Q: The target is a muconolactone isomerase domain-containing protein from a Planctomycetota bacterium, and the design is a 66-residue minibinder.

Target sequence: MLFLLEVEVEHPPSGSMVKFLERVVQEWDAFQRLQDRGKILAGGKLSGRRGAAAILQVRGPEDADLLVASLPLFPHFTRISLTPLVDAEEARGNARRLLAVARRMQPDAPSESPSSQERG

Starting design: SQEEPIRAFVQYAVGLLRRRGKTDQEIYDRILEVLFDPGVLGPESEEERRELEALIRRIFEEVKNE

A model of the two together, with the target as the first chain:
């Protein structure tokens, strides 16, 4: 099951900037390992904002929640968004089926008033 | 140095899975499954795995009694 993960990270805490940046490095190391294992398909740091986005491949929403909670920066996330996605191939197939239905219900295009055809 | 992130995860997972009606044993088994995914902790030796499992067990016992 595919999810769009988006996270925002708090402004670095007043304390050790070195410790915070070490945790950020650990986060990107974890990202690479999860990508190597196929749990993250793609993603990266948000340009111009403190955060990241990724495409997750997990079994379901509980697994998505637990994966995000396992990330080294989890205590520092100020916003977490998980959006389930329909695979693009499936979405395309669904759209083709809907188009076929719409065509059967519309004898010609547009069906309301093809006045040029009626007068000809 | 891994204790802080592990504790945060265990606290989150216990809260989440209890709300879904899981037993303590089911929660512990799930915590191990998630953390020992090679993409998460990734211990490189059996000794490192045993040390992490002992740490996780200790943290779980502390958290479940909060």
């Amino acid at each position: 099951m595919l999810f769009l993960l988006e996270v925002e990270v708090e402004h670095p805490p007043s304390g050790s900037m070195v410790k915070f940046l070490e945790r950020v490095v650990q986060e990107w190391d974890a990202f690479q390992r999860l990508q190597d294992r196929g749990k993250i398909l793609a993603g990266g740091k948000l340009s111009g904002r403190r955060g990241a986005a990724a495409i997750l491949q997990v079994r379901g929403p509980e697994d998505a929640d637990l994966l995000v909670a396992s990330l080294p920066l989890f205590p520092h996330f100020t916003r977490i968004s998980l959006t389930p996605l329909v695979d693009a191939e499936e979405a395309r197939g669904n759209a083709r089926r809907l188009l076929a239905v719409a065509r059967r219900m519309q004898p010609d295009a547009p069906s309301e008033s093809p006045s040029s055809q009626e007068r000809g | 140095s891994q204790e802080e992130p592990i504790r945060a995860f265990v606290q989150y997972a216990v809260g989440l899975l209890r709300r879904r009606g899981k037993t303590d044993q089911e929660i512990y088994d799930r915590i191990l499954e998630v953390l020992f995914d090679p993409g998460v902790l990734g211990p490189e030796s059996e000794e490192e795995r045993r040390e992490l499992e002992a740490l996780i067990r200790r943290i779980f016992e502390e958290v479940k009694n909060e």

How does the design sit on the target?

A: Every structure and outcome here is a computational prediction, with no experimental check behind it. The binder's first helix lays P5, A8, F9, Y12, L16 and L17 along a target surface that includes E62, L66, A69 and F74, while binder E4 pairs with target R23. Binder R20 and R30 form salt bridges with the target's acidic patch of E62, D63 and D65. The end of the second helix and the following loop meet target R33, R37 and K39.

Q: What does the replacement L16P do in the binder's first helix?

A: It is predicted to be damaging. Leucine rests against target L66, whereas the proline variant has no reliable bound arrangement. Proline lacks a backbone amide hydrogen, so it probably disrupts the helix.

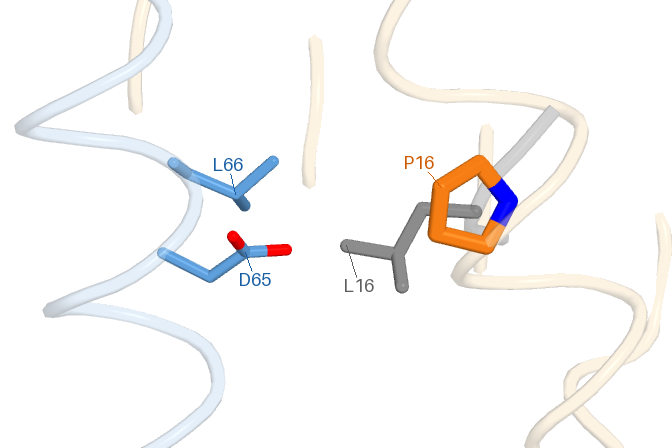
Binder L16P beside target D65 and L66, with the old side chain gray, the new one orange and target residues blue, as in all close-ups. Here and below, any dashes link polar atoms that lie close in one sampled model; the description keeps to bonds found in a majority of the models.

Q: And G39Y, in the loop after the second helix?

A: This is predicted to be severely damaging. Glycine only grazes target A30, R33, L34 and R37, and with tyrosine the binder finds no convincing placement. A large ring may not fit where the loop passes so close to the target.

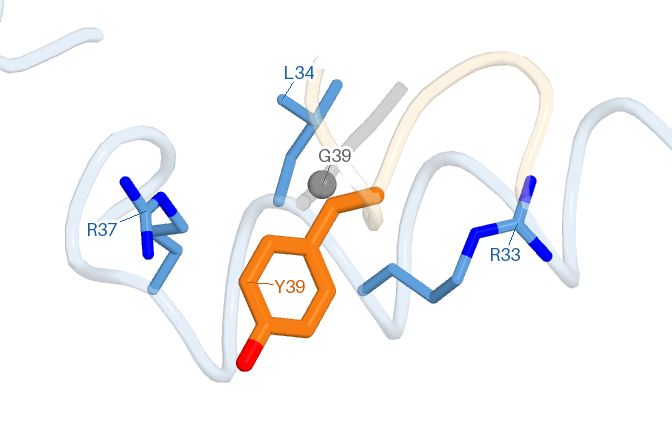
Binder G39Y with target R33, L34 and R37.

Q: How does F9I fare in the first helix?

A: The prediction is that it is highly damaging. Phenylalanine lies against target L66, A69 and S70, but the isoleucine variant cannot be placed with confidence. Isoleucine is shorter and branches next to the backbone, which may suit this spot poorly.

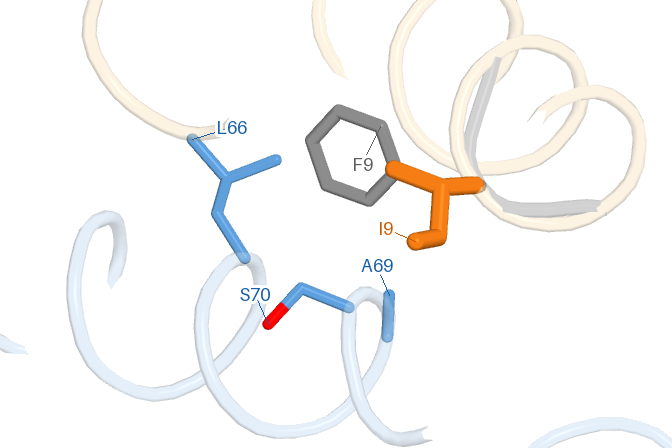
Binder F9I, laid onto the earlier design's pose, with target L66, A69 and S70.

Q: What about F9M?

A: It is predicted to be strongly advantageous. Methionine keeps the packing on target A69 and S70 and gives up L66. Elsewhere, binder P5 reaches target P72, and the backbone of binder G39 hydrogen-bonds to target R33. A flexible, unbranched side chain may let the whole binder settle more comfortably. This variant becomes the parent sequence, the best design so far, on which the next step builds.

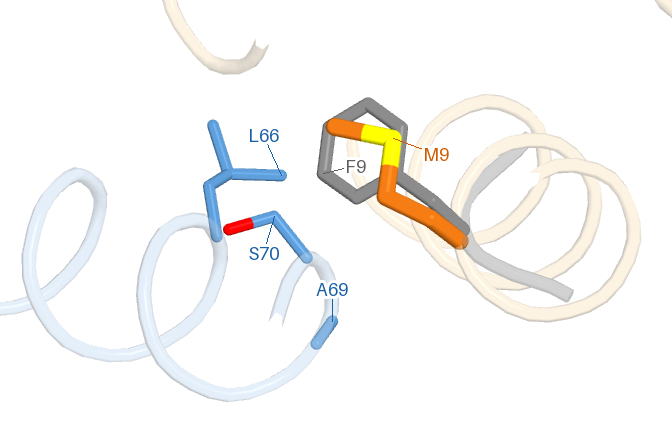
Binder F9M with target L66, A69 and S70.

Q: What follows from G42D in the loop?

A: That replacement is predicted to be advantageous and is carried forward. Glycine hardly meets target R33, while aspartate packs against it. Binder A8 gains contact with target P75, though binder V40 leaves target S70. A negative charge plausibly suits the arginine's surroundings, although no salt bridge appears.

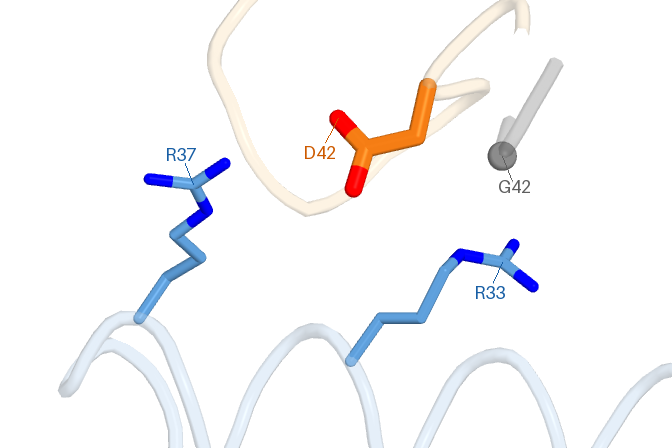
Binder G42D with target R33 and R37.

Q: R20K keeps a positive charge on the first helix. How does it compare?

A: Lysine is predicted to be damaging. It retains the salt bridge to target E62 but loses arginine's packing against that residue. Farther away, binder L35 and V40 gain contact with target S70, and the binder's D37 and P38 rearrange their contacts around target R37 and K39. Arginine's broad, flat tip may cover the acidic patch better.

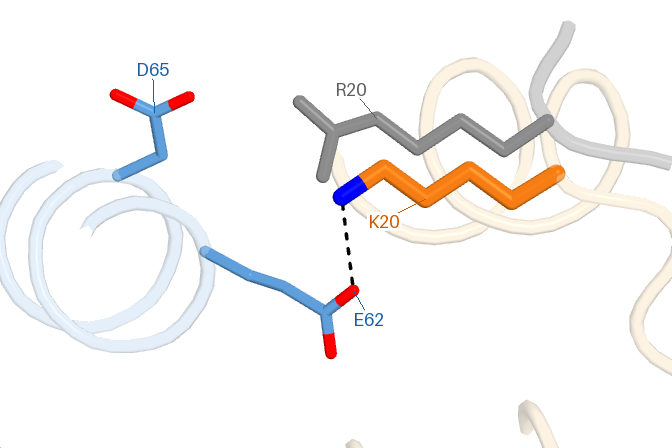
Binder R20K with target E62 and D65.

Q: What happens with E33M on the second helix?

A: A severely damaging effect is predicted. In the parent sequence, the glutamate forms a salt bridge with target R59, while methionine makes no lasting contact with the target. The charge pair therefore seems important, perhaps also because it offsets the positive binder R30 near R59.

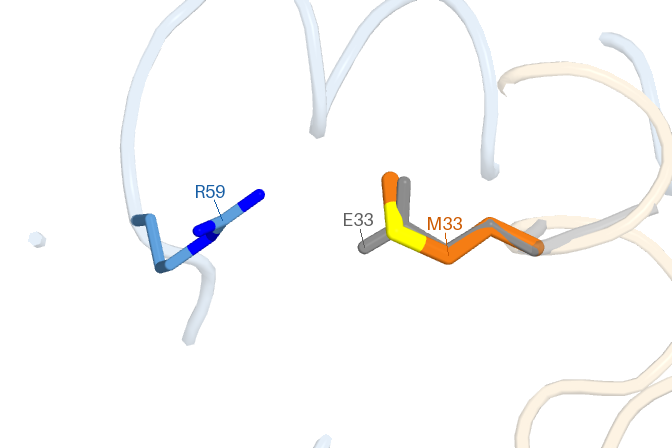
Binder E33M with target R59.

Q: And P38W, at the end of that helix?

A: Tryptophan is predicted to be advantageous. Proline leans on target R37, whereas the large ring spreads across target K39, D63 and L67. The backbone at binder F36 and D37 now hydrogen-bonds to target R37, and binder R20 bridges to target D65. The broader coverage apparently outweighs the loss of binder D37's salt bridge to target K39 and of some packing by binder A8 and R30. W38 joins the parent sequence.

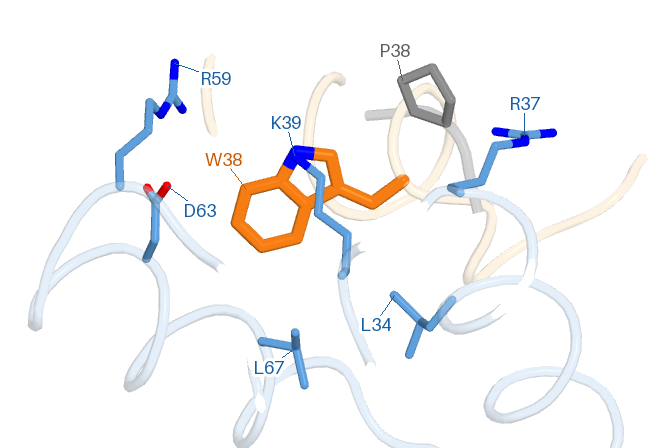
Binder P38W with target L34, R37, K39, R59, D63 and L67.

Q: What if that tryptophan becomes asparagine, W38N?

A: The step is predicted to be damaging, so tryptophan stays. Asparagine touches target L34 and K39 but no longer reaches D63 or L67. Binder R20 loses target D65 and binder V40 loses target L34, although binder R30 regains target L66. This suggests that the ring itself contributes, beyond the mere removal of proline.

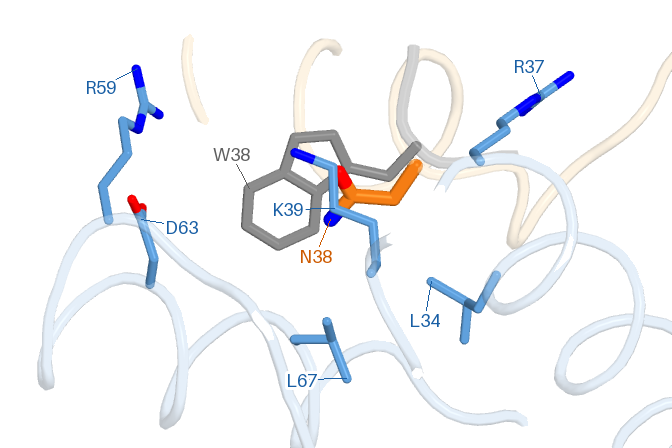
Binder W38N with target L34, R37, K39, R59, D63 and L67.

Q: How does the loop respond to G39S?

A: Serine is predicted to be tolerated, with no real change, and the parent sequence keeps glycine. The backbone hydrogen bond to target R33 survives, and serine adds packing on R33 and a hydrogen bond to target R37. Meanwhile, binder F36 and D37 lose their backbone bonds to R37, so the gains and losses may cancel. Given the tyrosine result, the position seems to have room for a small side chain only.

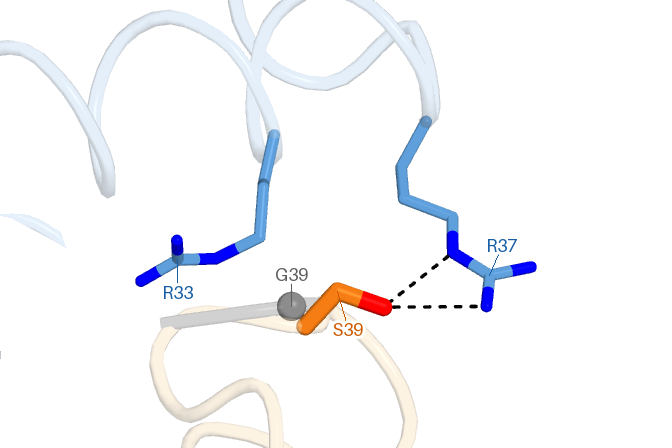
Binder G39S with target R33 and R37.

Q: What does M9I do in the present parent sequence?

A: It is predicted to be damaging. Isoleucine touches target A69 and S70 just as methionine does, though binder R20 loses its salt bridge to target D65. The local contacts do not explain the difference. Since isoleucine falls behind both phenylalanine and methionine, its branched shape is a plausible cause.

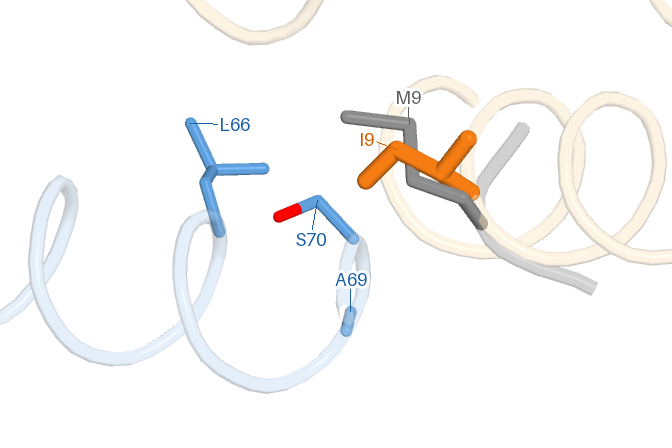
Binder M9I with target L66, A69 and S70.

Q: What about D37E on the second helix?

A: The longer acid is predicted to be tolerated, making no appreciable difference, and is not adopted. Both residues hydrogen-bond to target R37 through the backbone, which presumably leaves side-chain length unimportant.

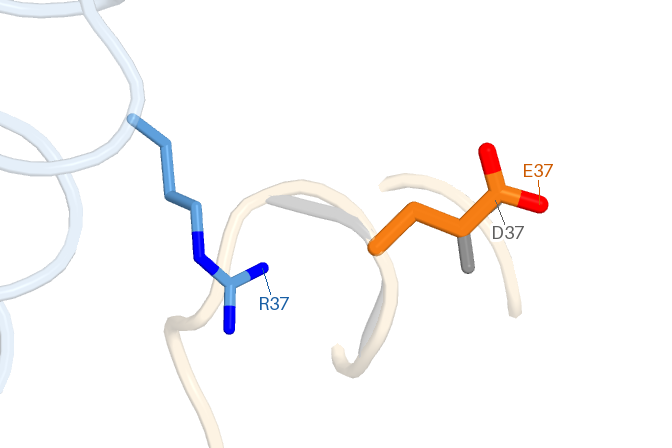
Binder D37E with target R37.

Q: L17R puts a positive charge on the first helix, near target E62. What is the outcome?

A: It is predicted to be very damaging. Leucine packs against E62, and arginine forms a salt bridge with it instead. However, binder R30 loses its own bridge to E62, binder R20 loses target D65, and binder S1 loses its bond to target R23. Added packing by binder E4 and R30 does not compensate. The extra arginine probably competes with those already serving the acidic patch.

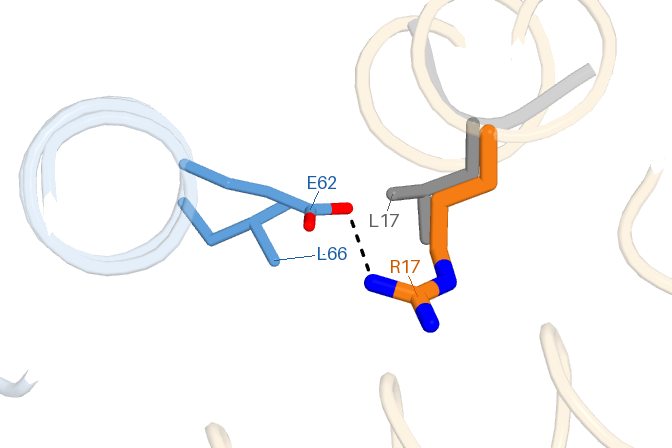
Binder L17R with target E62 and L66.

Q: And L16D, one position earlier?

A: Aspartate is predicted to be tolerated, with no net change, so leucine stays. The packing on target L66 gives way to a like charge near target D65. Binder R20 loses its bridge to target E62, and binder F36 its bond to target R37. However, binder L17 takes over on L66 and binder K22 pairs with E62. Neighbors appear able to cover for leucine, which suggests that proline's problem lies in the backbone.

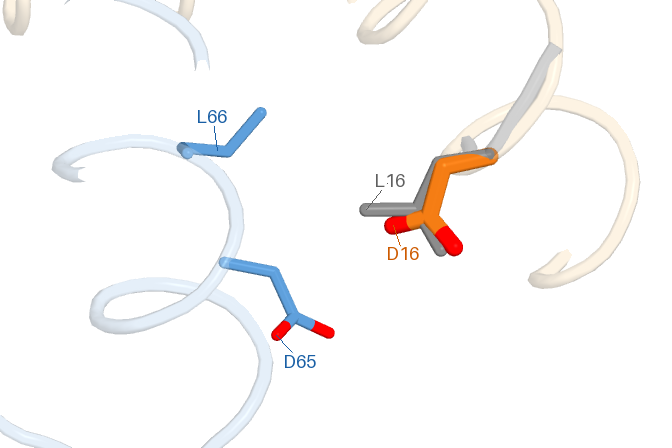
Binder L16D with target D65 and L66.

Q: How does L35F fare on the second helix?

A: The predicted effect is neutral: it is tolerated but not kept. Leucine just brushes target S70, while phenylalanine packs against it. More contact with a small polar residue seems to offer little.

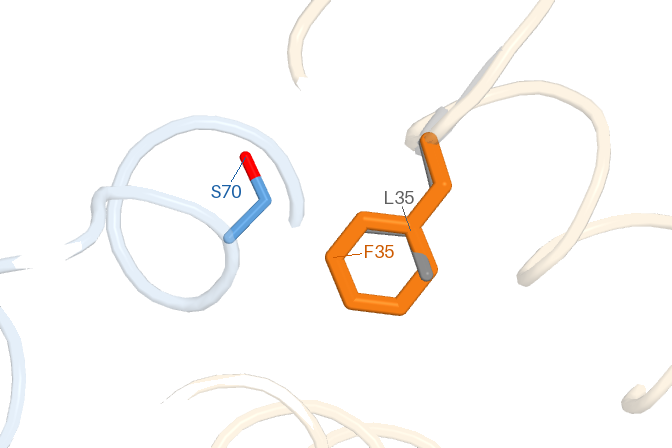
Binder L35F with target S70.

Q: What does R30Y do on the same helix?

A: This too is predicted to be tolerated, leaving the parent sequence unchanged. Arginine bridges to target E62 and D63 but sits near the positive target R59. Tyrosine instead hydrogen-bonds to D63's side chain and backbone and packs on target L66. Binder Y12 replaces L16 against L66, and binder K22 pairs with E62. The two arrangements appear to be about equally useful.

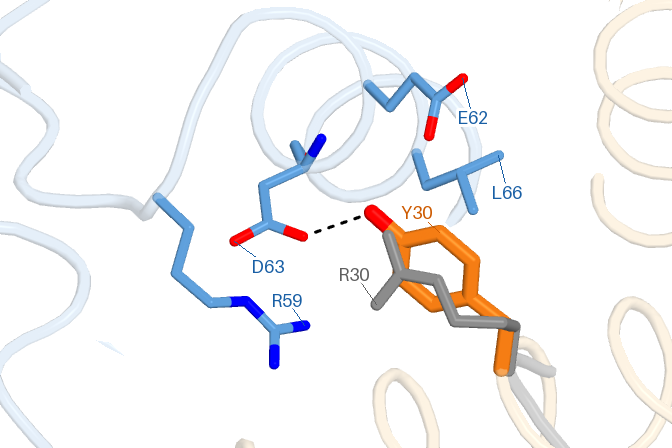
Binder R30Y with target R59, E62, D63 and L66.

Q: What about A13S in the first helix?

A: Serine is predicted to be tolerated, without benefit, and alanine remains. Either residue only skims target L66, so the added hydroxyl probably has little to act on.

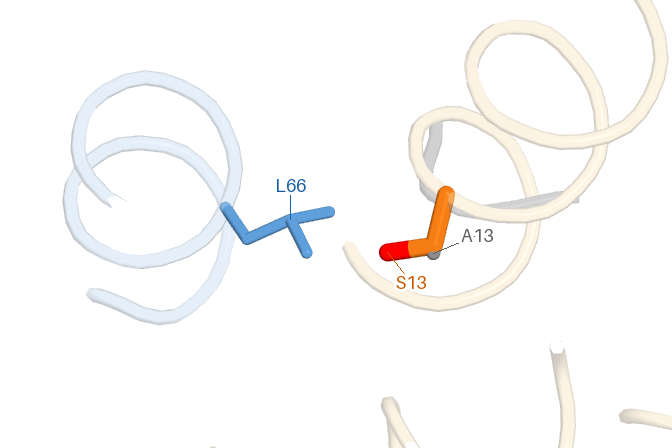
Binder A13S with target L66.

Q: And S1A, at the binder's N-terminus?

A: The prediction is a tolerated replacement with little effect, and it is not carried forward. Serine's backbone hydrogen-bonds to target R23, while alanine makes only glancing contact. A bond at a mobile chain end is probably worth little.

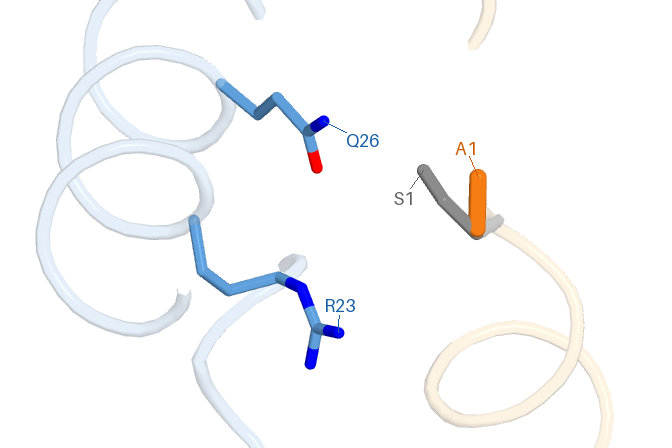
Binder S1A with target R23 and Q26.

Q: What comes of Y12R in the first helix?

A: Arginine is predicted to be tolerated, with no overall gain, so tyrosine stays. Tyrosine lies against target D65, A69 and F74. Arginine keeps A69, gives up F74 and forms a salt bridge with D65, while binder R20 loses its own bridge there. One charge pair seems simply to substitute for another.

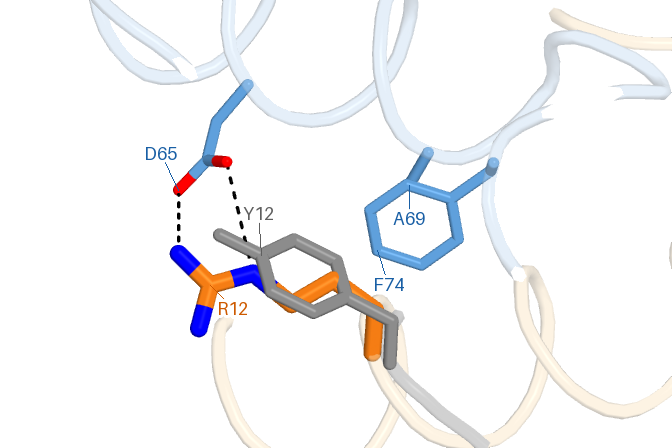
Binder Y12R with target D65, A69 and F74.

Q: Which design is best overall?

A: The parent sequence carrying F9M, G42D and P38W is predicted to be far better than the start, and its interface is modelled with confidence.

Final design: SQEEPIRAMVQYAVGLLRRRGKTDQEIYDRILEVLFDWGVLDPESEEERRELEALIRRIFEEVKNE

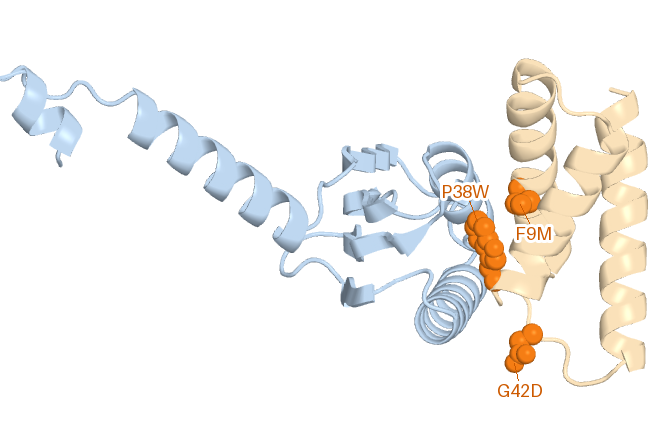
The whole final complex, with the target pale blue, the binder pale orange and the side chains that differ from the start as orange spheres.

Q: What does this target want from a binder?

A: The predictions favor flexible, unbranched methionine at binder position 9, against target A69 and S70, and a large aromatic ring at 38, across target K39, D63 and L67. In the loop, they favor a small residue at 39 and aspartate at 42, beside target R33. Charge placement also counts: glutamate at binder 33 pairs with target R59, and arginine at 20 serves target E62 and D65, with uncharged leucine nearby at 17.

Binder positions 12 and 30 accept either tyrosine or arginine, while 1, 13, 35 and 37 are indifferent to the replacements tried. The predictions argue against proline at 16, isoleucine at 9, asparagine at 38, bulk at 39, lysine at 20, removing the acid at 33, and crowding another arginine toward target E62 from position 17.